Mutating a nanobody against an RNA polymerase sigma subunit

The target is RNA polymerase subunit sigma from Clostridiaceae, possibly a single domain of it: MAKKTLKINNKEFNFNMTNRTIIELDDIYGNAGTIFDGLMNGKKFFSNAVKLLSVSCVEKKWSFDEMVDTLSSTALYSEVPSLAMAVFLDYIGVDKKEKN

The starting binder is a nanobody, numbered sequentially along its chain: QVQLVESGGGLVQAGGSLRLSCAASGSISRFNILGWYRQAPGKQRELVAVIANRGFTRYADSVEGRSTISSDNAKNTVYLQLSSLKPEDTAVYYCNAIDIDFDGSIRREEYWGQGTQVTVSS

Every structure and effect described here is a prediction, and none rests on a binding measurement.

Swapped into the starting binder, R54N in CDR2 is predicted to boost binding. The arginine lies against target G42 and F45. Asparagine instead hydrogen-bonds to the backbone of target L39 and rests on M40, with which it also forms a main-chain hydrogen bond. A short polar side chain seems well suited to this exposed backbone. This mutant becomes the working design.

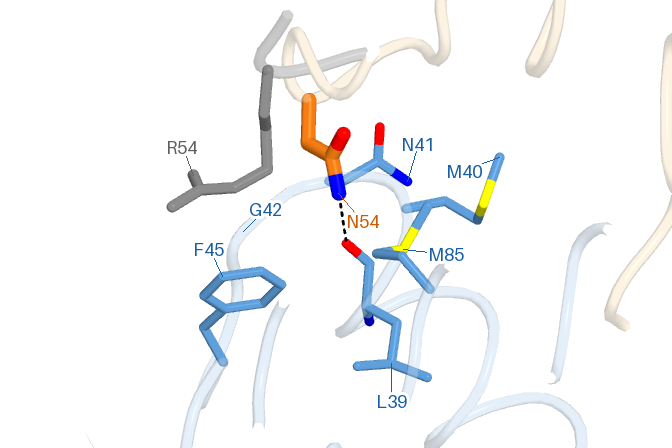
R54N beside target L39, M40, G42 and F45, with the old side chain gray, the new one orange and the target's residues blue. These views use one predicted model apiece and draw its polar contacts as dashes; the text goes by what most predictions agree on, which may be fewer bonds.

Once N54T is adopted, the binder is expected to hold the target more loosely. Threonine still touches target M40, but the hydrogen bonds to L39 and M40 disappear. Being small and polar is evidently not enough, perhaps because the hydroxyl cannot reach as far as the amide. N54 stays.

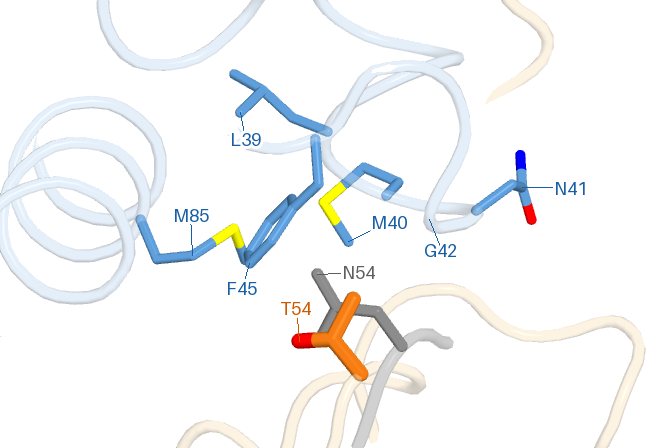
N54T beside target L39 and M40.

For N54Q, the computed consequence for complex formation is a loss. Glutamine keeps the amide but adds a carbon, and it settles on target G42 and F45, as arginine did, without the backbone bonds. Length appears to matter as well as chemistry, and N54 is retained.

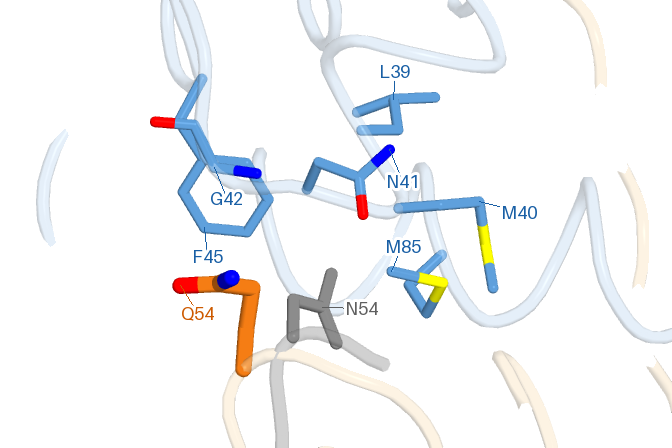
N54Q beside target L39, M40, G42 and F45.

Placed in the working design, N54L impairs modelled binding. Leucine is close to asparagine in size but has no polar tip, and it trades the backbone bonds for packing on target N41, G42 and F45. Binder R58 also loses its bonds to target A86 and D90. We keep asparagine, whose advantage probably lies in combining the right reach with an amide.

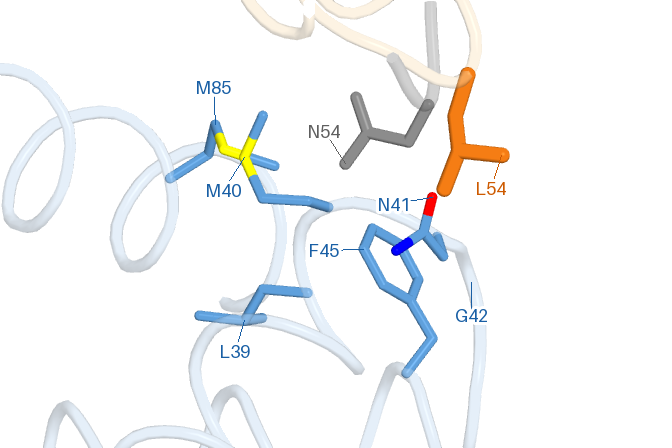
N54L beside target L39, M40, N41, G42 and F45.

With F102Y in CDR3, the binder is predicted to bind about as before. Both rings lie on target G33, F36 and D37, along a helix, although tyrosine loses touch with M40. The added hydroxyl finds no hydrogen-bond partner on the target, and F102 stays.

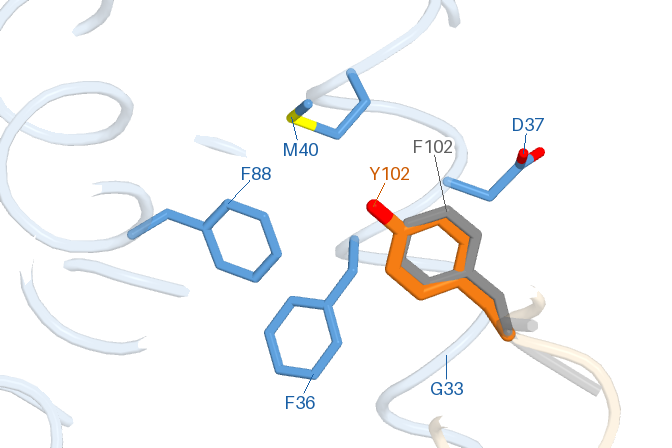
F102Y beside target G33, F36, D37 and M40.

The effect of R108F, also in CDR3, on predicted binding is negligible. Arginine hydrogen-bonds to the backbone of target I92 but sits near the like charge of K97. Phenylalanine removes both features and packs against I92, so gains and losses may cancel. The mutation is not kept.

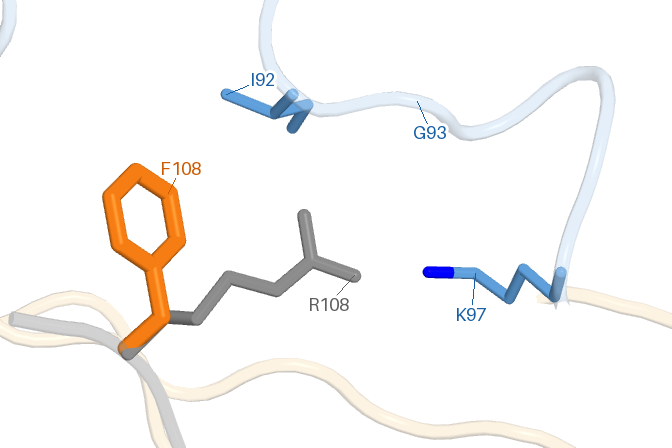
R108F beside target I92, G93 and K97.

Introduced into CDR1, I33F weakens computed binding. Isoleucine fits among the hydrophobic target residues M40, L89, I92 and V94. The ring reaches F88 but leaves V94, and binder N54 loses its main-chain bond to M40. The extra bulk may push the neighbouring loop out of place, and I33 remains.

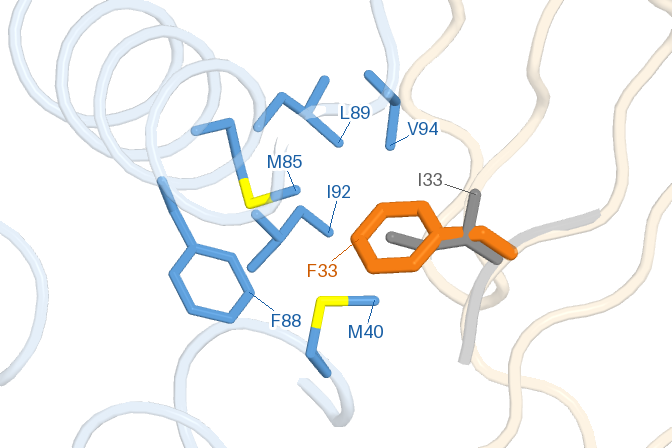
I33F beside target M40, F88, L89, I92 and V94.

Once R58E is made in CDR2, predicted affinity is essentially unchanged. Arginine forms salt bridges with target D90 and D95 and bonds to the backbone of A86. Glutamate gives these up and lies near the like charge of D95, but it contacts M1 and A2 and bonds to the A2 backbone. Salt bridges that look important can apparently be exchanged for other contacts. The working design keeps R58 at this step.

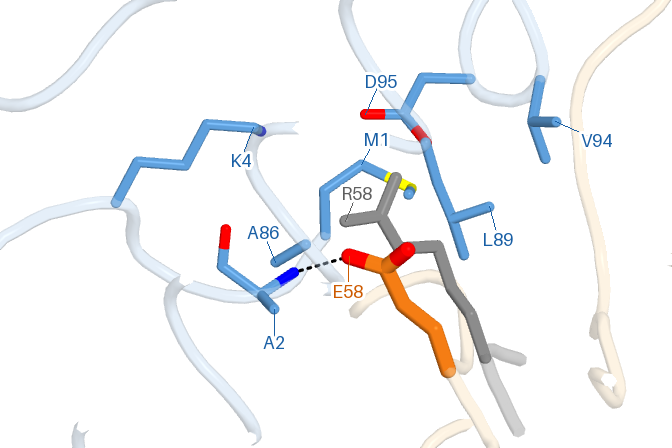
R58E beside target M1, A2, A86 and D95.

For I106V in CDR3, the modelled result is no real difference in binding. Isoleucine touches target I22 and F36, whereas the shorter valine makes no lasting contact. The isoleucine's packing therefore seems to contribute little, and the mutation is set aside.

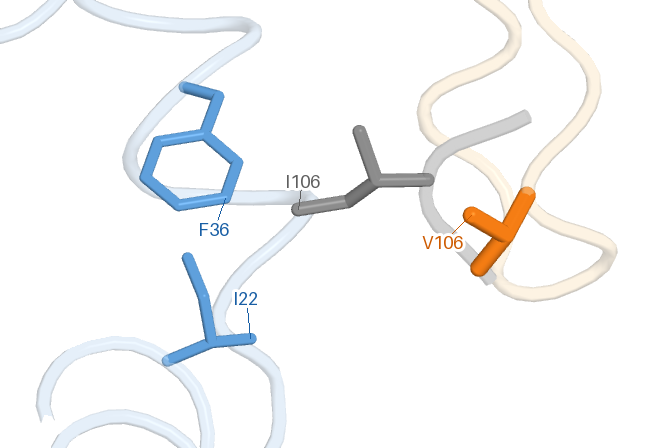
I106V beside target I22 and F36.

Swapped into CDR2, N53K strengthens predicted binding. Both residues hydrogen-bond to target N41. Elsewhere, framework Y37 gains packing on target V94 while binder I33 loses it on M40. These contacts do not explain the improvement. K53 joins the working design.

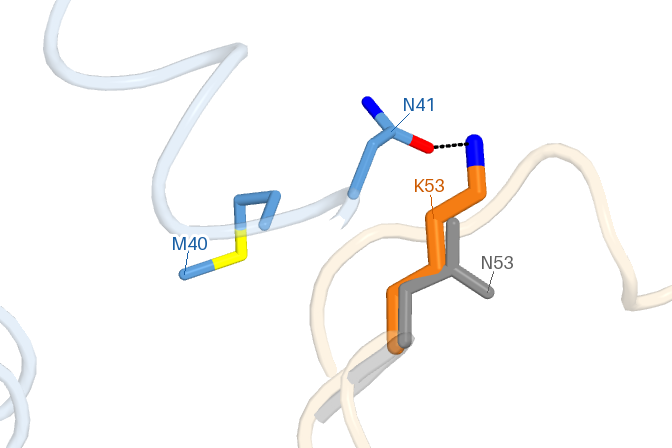
N53K beside target M40 and N41.

With I100Y/F102L/R108L/E110Q, all in CDR3, the binder is expected to bind far more weakly. The mutations alter I100, which touches target I92, and remove the F102 ring from the surface around target F36 and F88. They also take away the bond from R108 to the I92 backbone and the salt bridge from E110 to target K97. The mutant cannot be placed reliably on the target, so its contacts are unknown and no single mutation can be blamed. It is discarded.

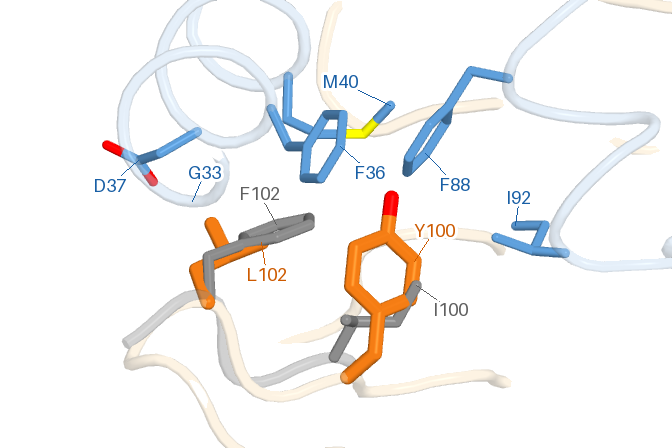
F102L and I100Y, laid onto the earlier design's pose, beside target G33, F36, D37, M40, F88 and I92.

For F56Y/R58E/I106L/E110D, the predicted consequence is a gain in binding. Y56 keeps the ring's contacts with target S82, M85 and L89 and adds A86. L106 packs against target I22 and F36, which isoleucine only grazes in the working design. E58 rests on target A2 and gives up the arginine's salt bridges, while D110 loses the bridge to K97. Closer packing may outweigh the lost charge pairs, but we cannot divide the credit, and R58E alone was neutral earlier. All four are carried forward.

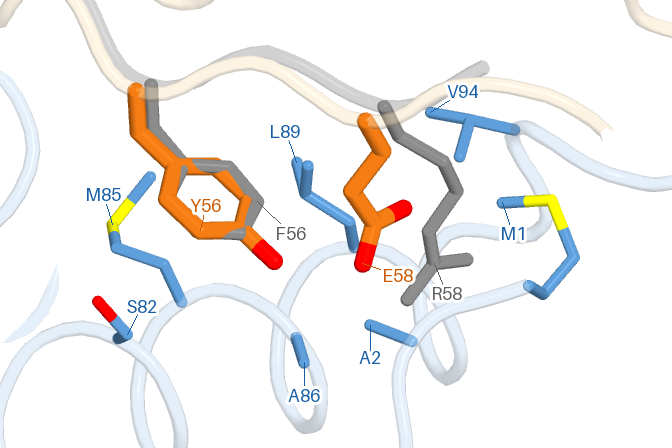
F56Y and R58E beside target A2, S82, M85, A86 and L89.

Brought into the working design, Y56F/Y59Q/I100L/R108K impairs computed binding. F56 loses target A86, and Q59 loses a faint contact with M1. L100 keeps target F88 and adds I92, while K108 touches I92 without the arginine's backbone bond. Binder K53 also loses its bond to N41, and L106 its contact with F36. Several small losses may add up, though none is isolated, and the set is dropped.

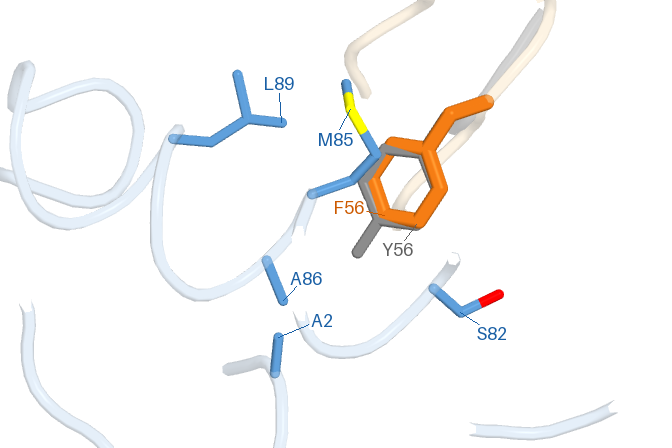
Y56F beside target S82, M85, A86 and L89.

Once N32Q is adopted in CDR1, the binder is modelled to bind much as before. Asparagine rests on target M40, and the longer glutamine only brushes M40 and N41. This contact appears peripheral, and N32 stays.

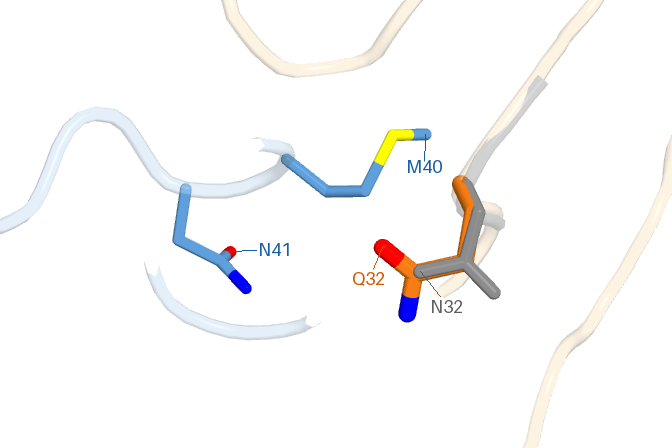
N32Q beside target M40 and N41.

For A52L in CDR2, the computed consequence is a loss of affinity. Alanine only just reaches target M40 and M85, while leucine packs on both and on L89. However, binder N32 and I33 lose M40, and Y56 loses A86. The larger side chain seems to gain its contacts by displacing its neighbours, so alanine is kept.

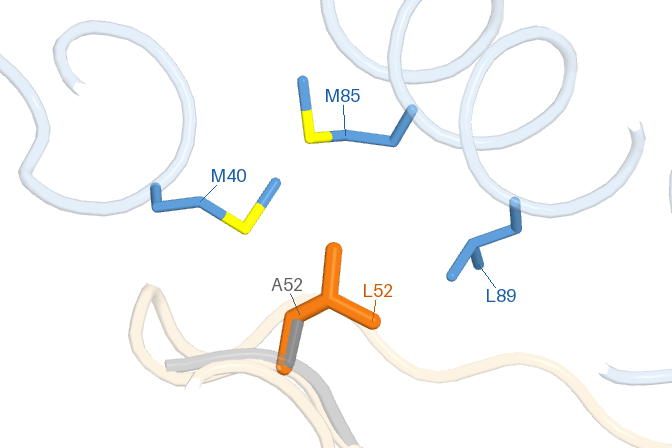
A52L beside target M40, M85 and L89.

Swapped into the working design, I33V does not appreciably alter predicted binding. Valine faces the same target residues as isoleucine, M40, L89 and V94, but touches them only lightly. Taken with I33F, this suggests that the site tolerates a little empty space better than extra bulk. I33 remains.

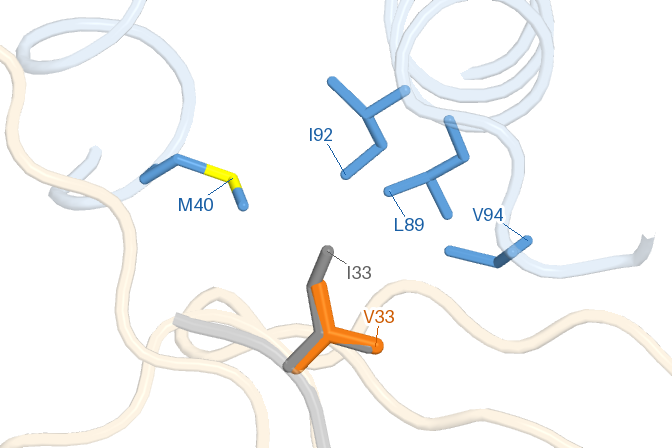
I33V beside target M40, L89 and V94.

With K53Y/N54F/E58F/F102I, the binder is predicted to hold the target far more loosely. Aromatic rings replace the residues that bond to target N41 and the L39 backbone, as well as the glutamate resting on A2, while position 102 loses its ring. No trustworthy binding mode emerges. Losing N54 plausibly contributes, given the single mutants there, but the effects cannot be separated and the set is not kept.

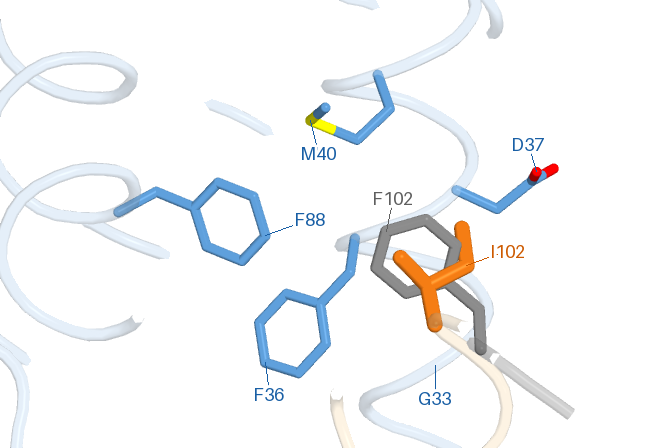
F102I beside target G33, F36, D37, M40 and F88.

The best design overall carries N53K/R54N/F56Y/R58E/I106L/E110D. It is predicted to bind far better than the starting nanobody, with a confidently modelled interface.

Its sequence is: QVQLVESGGGLVQAGGSLRLSCAASGSISRFNILGWYRQAPGKQRELVAVIAKNGYTEYADSVEGRSTISSDNAKNTVYLQLSSLKPEDTAVYYCNAIDIDFDGSLRREDYWGQGTQVTVSS

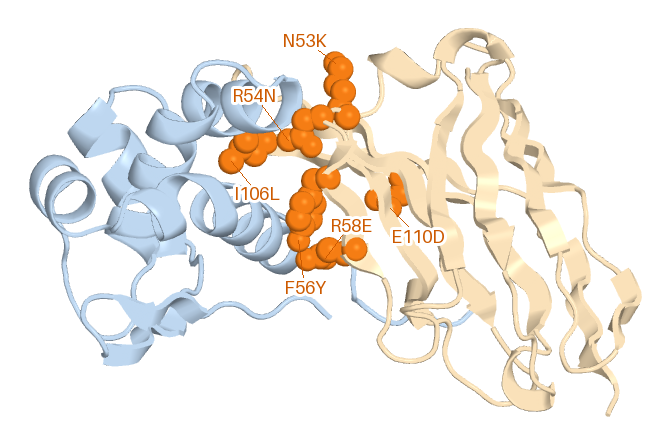
The whole final complex, with the target pale blue, the binder pale orange and the side chains that differ from the start as orange spheres.

The predictions favor a binder that covers the hydrophobic faces of the target's helices and hydrogen-bonds to exposed backbone beside them. The clearest preference is for asparagine at binder position 54, against target L39 and M40, where arginine, threonine, glutamine and leucine all fare worse. Lysine is favored over asparagine at 53, next to target N41, for reasons the contacts leave open. The surface formed by target M40, M85, L89 and V94 suits a modest aliphatic residue at binder position 33 and alanine at 52.

Aromatic rings suit binder position 56, on target S82, M85, A86 and L89, and position 102, on the surface around F36, where phenylalanine and tyrosine serve about equally. Y56 and L106 are supported only as part of a group. Binder Y37 and R108 bond to the backbone of target V94 and I92, although the latter bond can be traded for packing. The salt bridges from positions 58 and 110 appear dispensable.

The predictions argue against added bulk at 33 or 52 and against replacing N54. Both mutants that lose the ring at 102 fare far worse, which is reason for caution, though each carries other mutations too.